Nanobody edits against a DUF2019 domain-containing protein

The site on this DUF2019 domain-containing protein from Bacteroidota posed a problem of mixed chemistry. It was almost entirely helical, with aromatic and aliphatic side chains lying among histidines, asparagines and charged groups. A binder had to cover the greasy patches without leaving their polar neighbours buried and unpaired. All structures and binding outcomes here were computed predictions, and none came from an assay.

Target sequence: MTKRLEISRTEIEEKFLQHSVQHGVLYVNGDYKKANKLHKELHNLYNHAKEQREEELFSEMLDNPDEYVKLWAAIFTLKSKPDIAENILKKLSTNSKVKMTASATLHLWKEGKLELLL

Starting nanobody (VHH): QVQLQESGGGLVAAGGSLRLSCAASGNVSLIFTMGWYRQAPGKERELVASINRRGETGYADSVKGRFTISRDNAKNTVYLAMASLKPEDTAVYYCAAGLYILSGLEPYGERDYHYWGQGTQVTVSS

The predicted pose of the binder on its target:
Amino acid sequence: MTKRLEISRTEIEEKFLQHSVQHGVLYVNGDYKKANKLHKELHNLYNHAKEQREEELFSEMLDNPDEYVKLWAAIFTLKSKPDIAENILKKLSTNSKVKMTASATLHLWKEGKLELLL
Amino acid sequence: QVQLQESGGGLVAAGGSLRLSCAASGNVSLIFTMGWYRQAPGKERELVASINRRGETGYADSVKGRFTISRDNAKNTVYLAMASLKPEDTAVYYCAAGLYILSGLEPYGERDYHYWGQGTQVTVSS
């Protein structure tokens, strides 16, 4: 008997918001084991949204004032709306608490090496 | 883009020592983790040692106590000091680098390393 996430759009949104912020806090504090666990959960939410054809919820969050949320929303928007997502990542890469991650993400994306989304 | 150049490989007698170097160039400011992998003929490539920008290190059990990884951030170079070498250490040693990304930067998997060097041969004779 398999018990897998059957989750609503609202639950995806709520978990995404919570996990993206929690990931950011753990990452800054150097708790990489816990941050990696949340990274996996965020990747699972992204895959669920794609399977349910709900991935536009991420592009709707690009205006969120929290920079951790912006970062994850931009990453999850890269394949569907690359021009918009790249612009957000570029802005984050210049002046934000996530600037190194945003810069690395853009470099890997432009080189075709961003396997995070696969 | 990041380029990695290994050096320091060669032939050494069992019990001997070697020091490998890996110089990074290009977008080096984005590098968070560097490490050494090795691949013996007919075997899978395996992680040997890793070091991140915070100075945290990891080692394969087979090399603990014999190998030491270190990093010179000013030169963007990592070193692998190999002591008490054994014939089973014979392999091609590859330098690898991972950028700042969301994976938490623990030195665990090959997918966390986005750039790779060409490799340098280490041969330990009995």

Numbering runs sequentially along each chain and follows no antibody scheme. Residues belong to the binder unless marked as the target's. A script chose the edits and applied them to the running best, initially the starting nanobody.

With F32->L in CDR1 and Y100->F and I101->T in CDR3, the complex was predicted to be about as stable as before. L32 only grazed target Y32, against which the phenylalanine had rested. F100 stayed on target M100 and added target Y27, while T101 kept the backbone hydrogen bond to target Y27 but lost contact with target L108. Small gains and losses may have cancelled, and the edits were not kept.

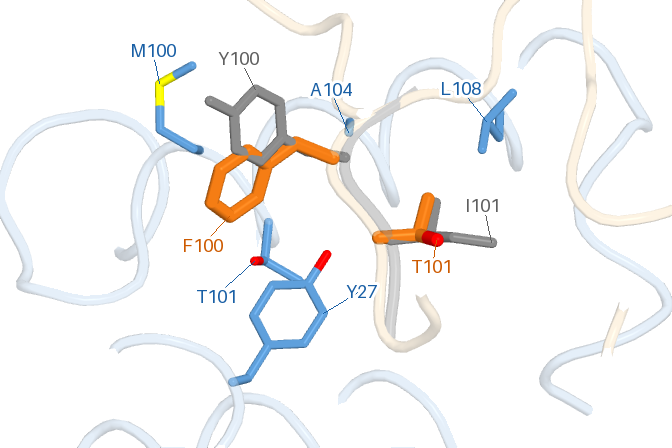
Y100->F and I101->T near target Y27, M100 and L108, with old side chains gray, new ones orange and target residues blue. Throughout, dashed lines are the polar contacts of just the one model drawn; the text counts only contacts that most of the models share.

For the mutant carrying G104->F in CDR3 and Y115->I at that loop's end, predicted association was strongly disfavored relative to the running best. G104 had lain lightly against target N36, while Y115 had covered target L108, E111 and K113 and hydrogen-bonded to that glutamate. The mutant had no reliable pose and was dropped. Isoleucine cannot supply the tyrosine's hydroxyl, and phenylalanine might have crowded the loop, so either edit could have been responsible.

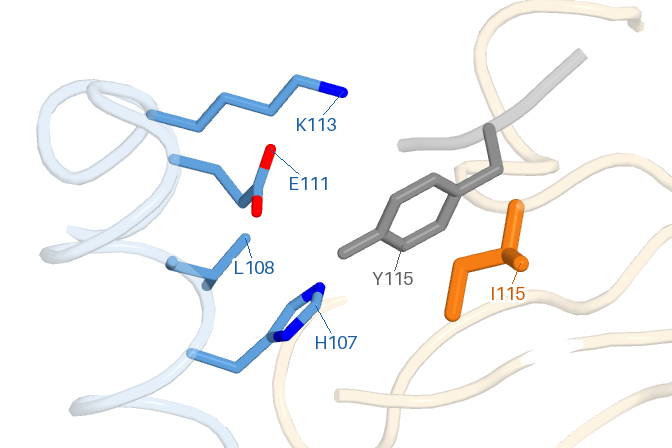
Y115->I near target L108, E111 and K113.

On introducing L102->P in CDR3, predicted binding improved. The leucine had sat among target H23, W72, I75 and T101, with a backbone hydrogen bond to target H39. Proline lay against target W72 and L117, and its backbone bonded to target H23 instead. Y100 also gained contact with target T101, and R111 with target L116. Proline's rigid, nonpolar ring probably suited the tryptophan while steadying the loop. This mutant became the running best.

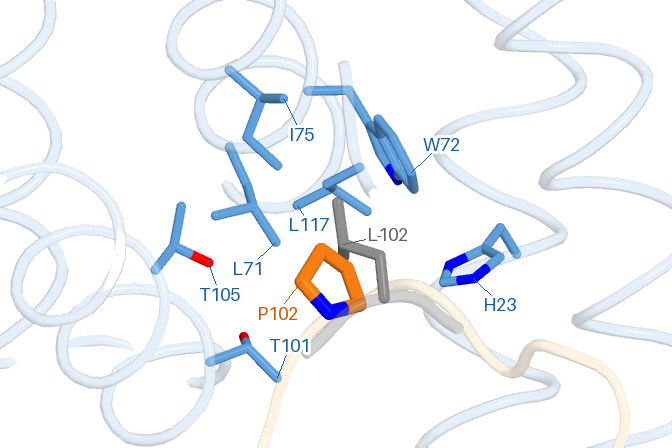
L102->P near target H23, W72, I75 and L117.

Given G104->N in CDR3, the complex was expected to be about as stable as before. The glycine's backbone hydrogen bond to target N36 gave way to glancing contacts with target N36, H39 and L117. I101 gained contact with target A104 and L108, and the S103 backbone bonded to target H39, but R54 in CDR2 left target Y32. The loop appeared to trade contacts without net benefit, and glycine stayed.

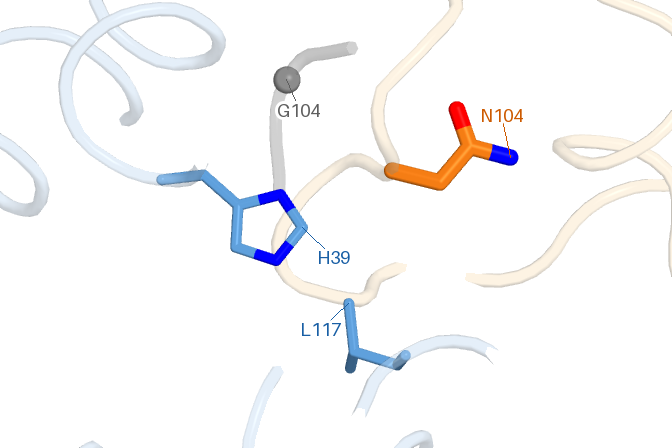
G104->N near target H39 and L117, with the old binder laid onto the new pose.

For the mutant with I101->T and P107->G in CDR3, computed association was favored over the running best. Threonine preserved the backbone hydrogen bond to target Y27. P107 had only brushed target N36, glycine made no lasting contact, and Y100 lost target T101. These contacts did not explain the gain, though glycine may have let the loop relax. Both edits were carried forward.

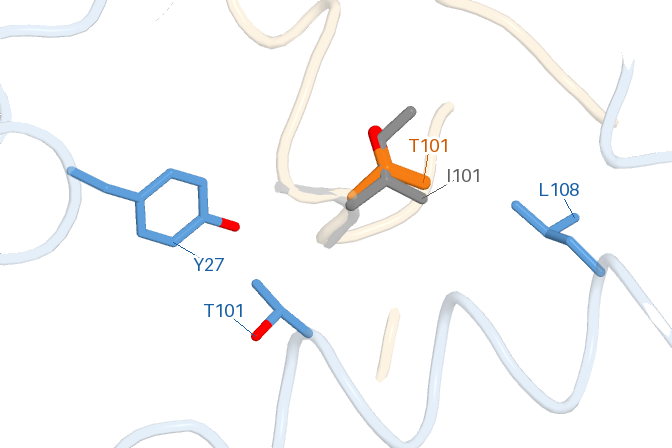
I101->T near target Y27, T101 and L108.

With L99->S, Y100->W and H114->S in CDR3, predicted binding deteriorated sharply. L99 had covered target A104 and L108, H114 had shared that leucine, and Y100 had rested on target M100. No dependable pose emerged. Two small polar serines plausibly left this nonpolar patch uncovered, although the bulky tryptophan could also have interfered. The edits were discarded.

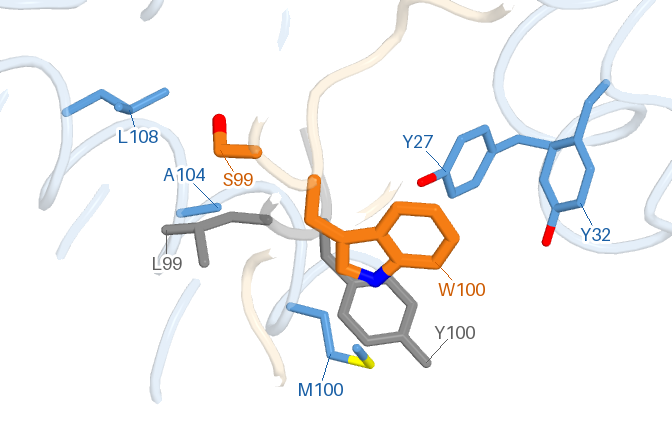
Y100->W and L99->S near target M100, A104 and L108.

Once CDR3 acquired L99->G, S103->P and L105->E, the complex was predicted to be far less stable. L99 had lain on target A104 and L108, S103 on target H39, and L105 on target Y27 and Y32. The mutant could not be placed with confidence and was set aside. Removing one leucine, replacing another with a charge beside aromatic rings, and putting two prolines in a row were all plausible costs.

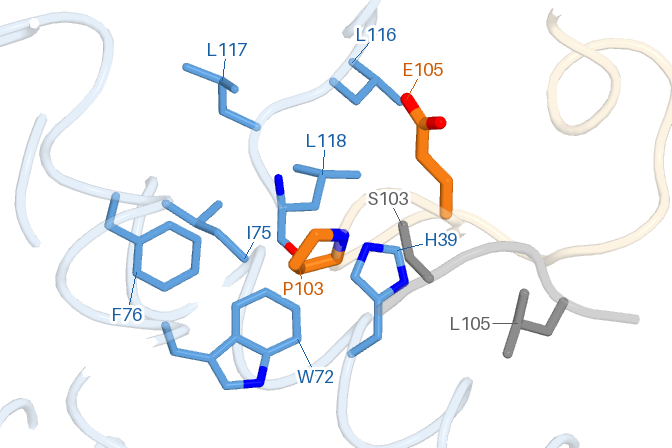
S103->P and L105->E with target H39, W72 and L117, the mutant laid onto the earlier design's pose.

For the CDR3 mutant carrying Y100->N, R111->W and Y115->W, modelled association was heavily disfavored. Y100 had contacted target M100, R111 had formed a salt bridge with target E115 and leaned on target L116, and Y115 had hydrogen-bonded to target E111. The new pose was too uncertain to interpret. Tryptophan offers neither a positive charge nor a hydroxyl, so both glutamates may have lost their partners. Nothing was kept.

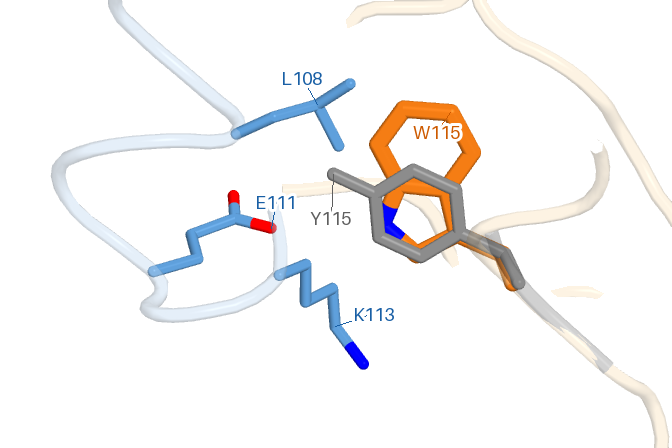
Y115->W with target L108, E111 and K113, the mutant laid onto the earlier design's pose.

With T33->I in CDR1 and R53->S and E56->G in CDR2, predicted binding improved. Positions 33 and 53 had no steady contact with the target before or after, and G56 gave up the glutamate's faint touch on target Y32. The contacts offered no explanation, and any benefit may have come through loop shape. All three edits entered the running best.

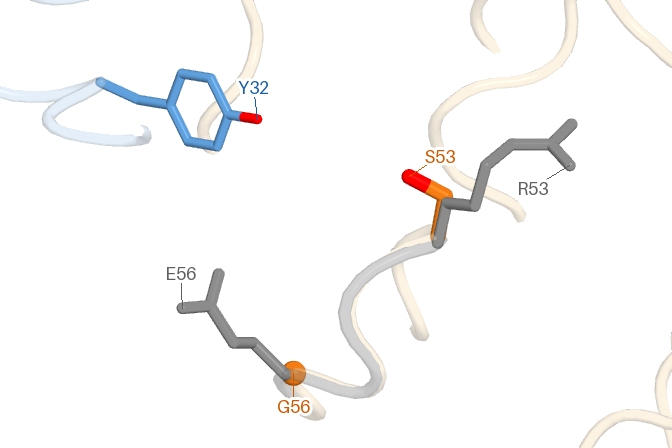
E56->G and R53->S near target Y32.

With Y100->K in CDR3, the complex was predicted to be much less stable. Lysine still lay on target M100, as tyrosine had, and also reached target Y27, but F32 lost its contact with target Y32. In this background, a charged chain in place of the ring may have disturbed the seating of the neighbouring CDR1. The mutant was not kept.

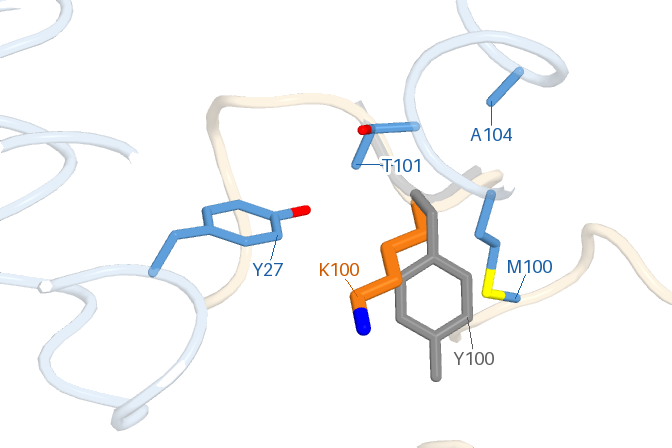
Y100->K near target Y27, M100 and A104.

For the mutant carrying S29->A and L30->I in CDR1 and D112->G in CDR3, predicted association was disfavored. Position 29 still just skimmed target M100. L30 had rested on target S103 and H107, whereas I30 met target M100, A104 and H107, and G112 newly grazed target L116. Y115 gained a hydrogen bond to target H107 but left target K113, and framework Q1 lost its backbone bond to target E111. This shift at the edge of the site may have been the cost, and the edits were dropped.

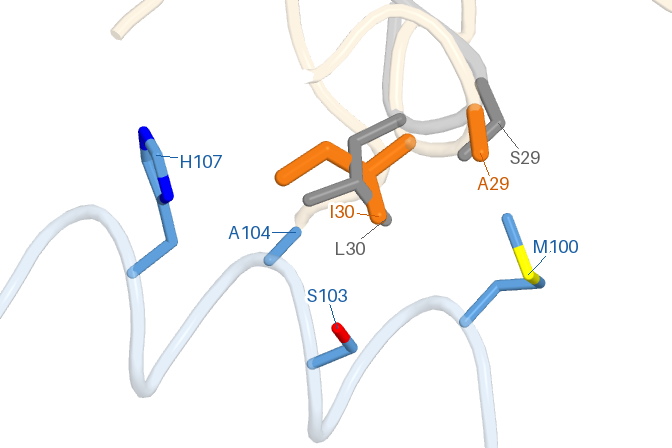
L30->I and S29->A near target M100, S103, A104 and H107.

After G104->N, L105->P and Y115->R in CDR3, computed binding deteriorated greatly. N104 bonded through its backbone to target N36 and took over target Y27 and Y32, which P105 no longer reached. R115 formed a salt bridge with target E111, but lost the tyrosine's nonpolar contacts and came close to the like charge of target K113. Q1 also lost its bond to target E111, and L99 left target A104. Since G104->N alone had been neutral, the other two edits were the likelier causes. None was retained.

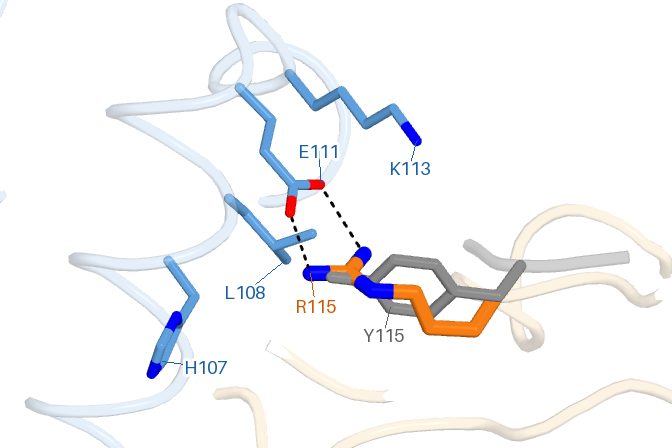
Y115->R near target L108, E111 and K113.

With S29->D in CDR1 and G104->N and Y108->R in CDR3, the complex was expected to be roughly as stable as before. D29 skimmed target M100 as serine had, N104 lost the glycine's light touch on target N36, and position 108 stayed clear of the target. These side chains probably had too little contact to matter, and the running best was unchanged.

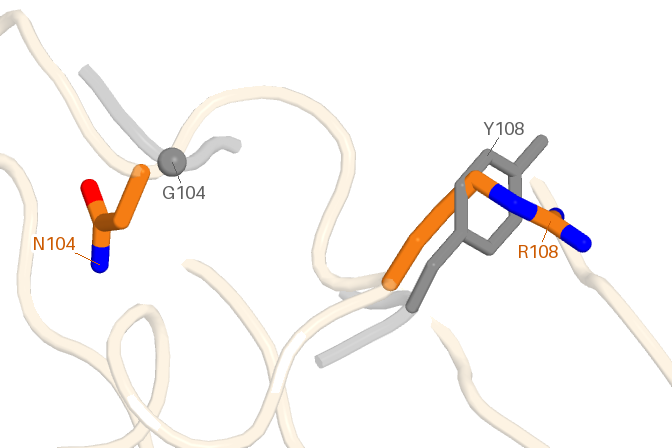
G104->N and Y108->R, with no target residue close enough to be drawn.

For the mutant with L30->P in CDR1 and T101->S and P102->S in CDR3, predicted association was strongly disfavored. L30 had covered target S103 and H107, T101 had bonded through its backbone to target Y27, and P102 had nestled against target W72, T101 and L117. No trustworthy pose remained, and the mutant was discarded. Serine at 102 would have removed both rigidity and nonpolar surface, though proline might also have distorted CDR1.

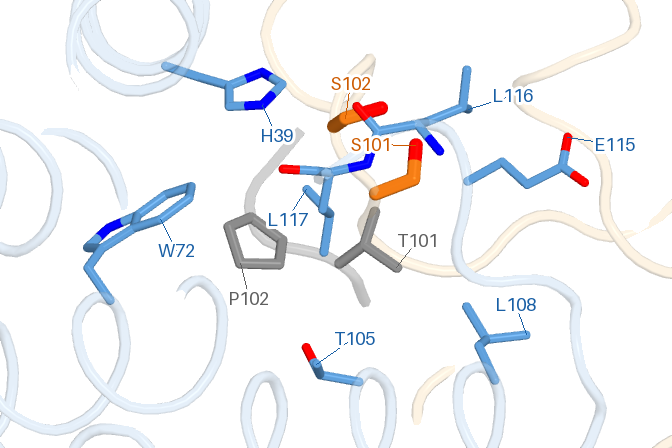
P102->S and T101->S with target H39, W72 and L117, the mutant laid onto the earlier design's pose.

With S29->D in CDR1 and G98->K and Y100->K in CDR3, predicted binding improved. D29 still grazed target M100, and position 98 made no steady contact before or after. K100 exchanged the tyrosine's hold on target M100 for light touches there and on target Y27, T101 and A104. Binder L30 and T101 both gained target A104, and P102 gained target I75, although binder T101 lost its bond to target Y27. Y100->K alone had been very unfavorable, so its companions apparently changed how the loop accommodated it. G98->K was a candidate but was never tested alone. All three were carried forward.

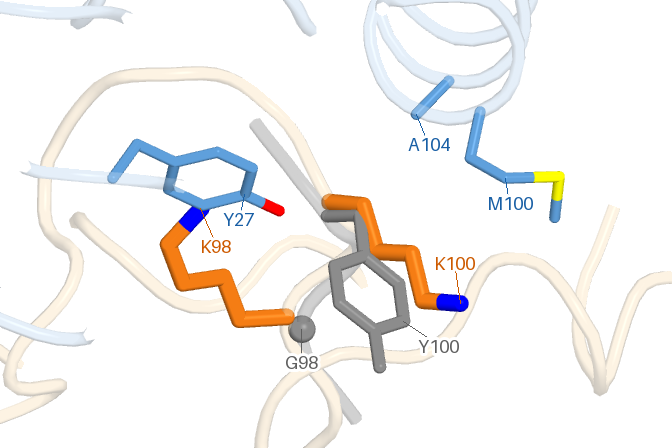
Y100->K and G98->K near target Y27, M100 and A104.

Given K100->A, P102->N and Y115->F in CDR3, the complex was predicted to be far less stable. K100 had made only light contacts, but P102 had sat among target W72, I75, T101 and L117, and Y115 had hydrogen-bonded to target E111. The mutant found no convincing pose and was dropped. A polar amide in the nonpolar pocket and the loss of the tyrosine hydroxyl were both plausible causes.

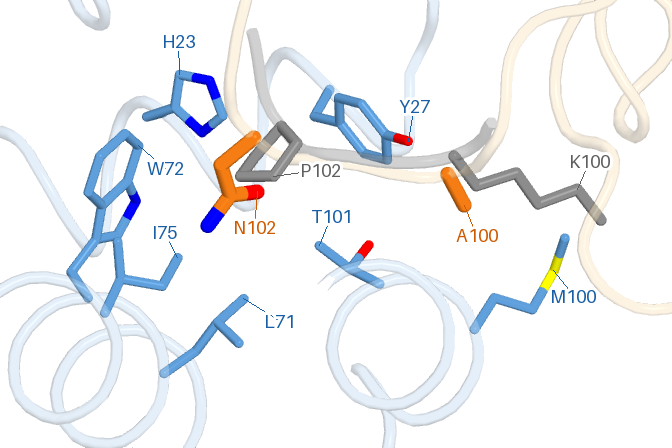
P102->N and K100->A near target H23, W72, I75 and M100.

For the mutant carrying F32->M in CDR1 and P102->V in CDR3, modelled association was disfavored. M32 kept target Y32 and added target Y27. Valine kept proline's backbone bond to target H23 and its contacts with target W72 and I75, but exchanged target T101 and L117 for target H23 and L71. Binder T101 regained its bond to target Y27 but left target A104, R54 lost a hydrogen bond to target Y32, and S103 left target H39. Valine seemed to fit the pocket while seating the loop differently, though F32->M may have contributed. Neither edit was kept.

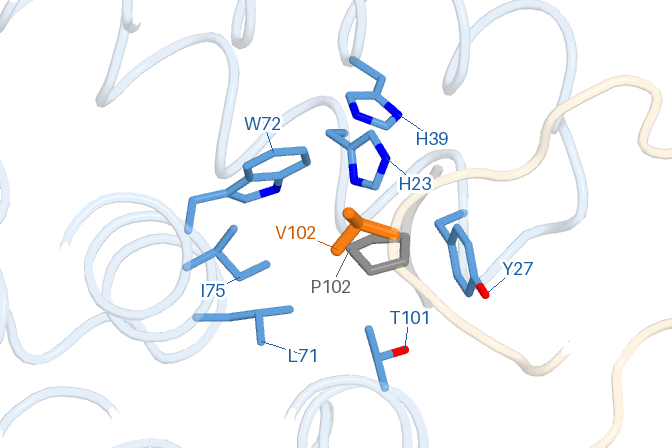
P102->V near target H23, L71, W72 and I75.

The best design overall carried S29->D, T33->I, R53->S, E56->G, G98->K, Y100->K, I101->T, L102->P and P107->G. It was predicted to bind far better than the starting nanobody, with a confidently modelled interface.

Final sequence: QVQLQESGGGLVAAGGSLRLSCAASGNVDLIFIMGWYRQAPGKERELVASINSRGGTGYADSVKGRFTISRDNAKNTVYLAMASLKPEDTAVYYCAAKLKTPSGLEGYGERDYHYWGQGTQVTVSS

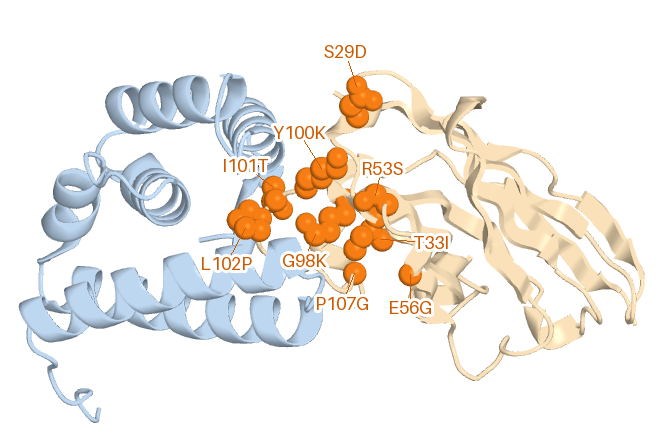
The whole final complex, with the target pale blue, the binder pale orange and side chains that differ from the start as orange spheres.

Taken together, the predictions favored an interface carried mainly by CDR3. The clearest preference was for proline at 102, set against target W72, I75 and L117 with its backbone bonded to target H23. The favored design also kept nonpolar or aromatic cover from L99 and H114 over target L108, from L30 over target A104 and H107, and from F32 and L105 over target Y32. Among its polar contacts, R54 bonded to target Y32, R111 paired with target E115, and Y115 supplied both a ring for target L108 and K113 and a hydroxyl for target E111.

The predictions argued against polar side chains at 102, shrinking L99, putting charge or proline at 105, and replacing Y115, although each of those changes came with other edits. Position 104 tolerated asparagine as well as glycine, and 29 and 108 appeared permissive. Lysine at 100 was favored only alongside D29 and K98, so residues with little or no target contact were worth judging together with the loops they might shape.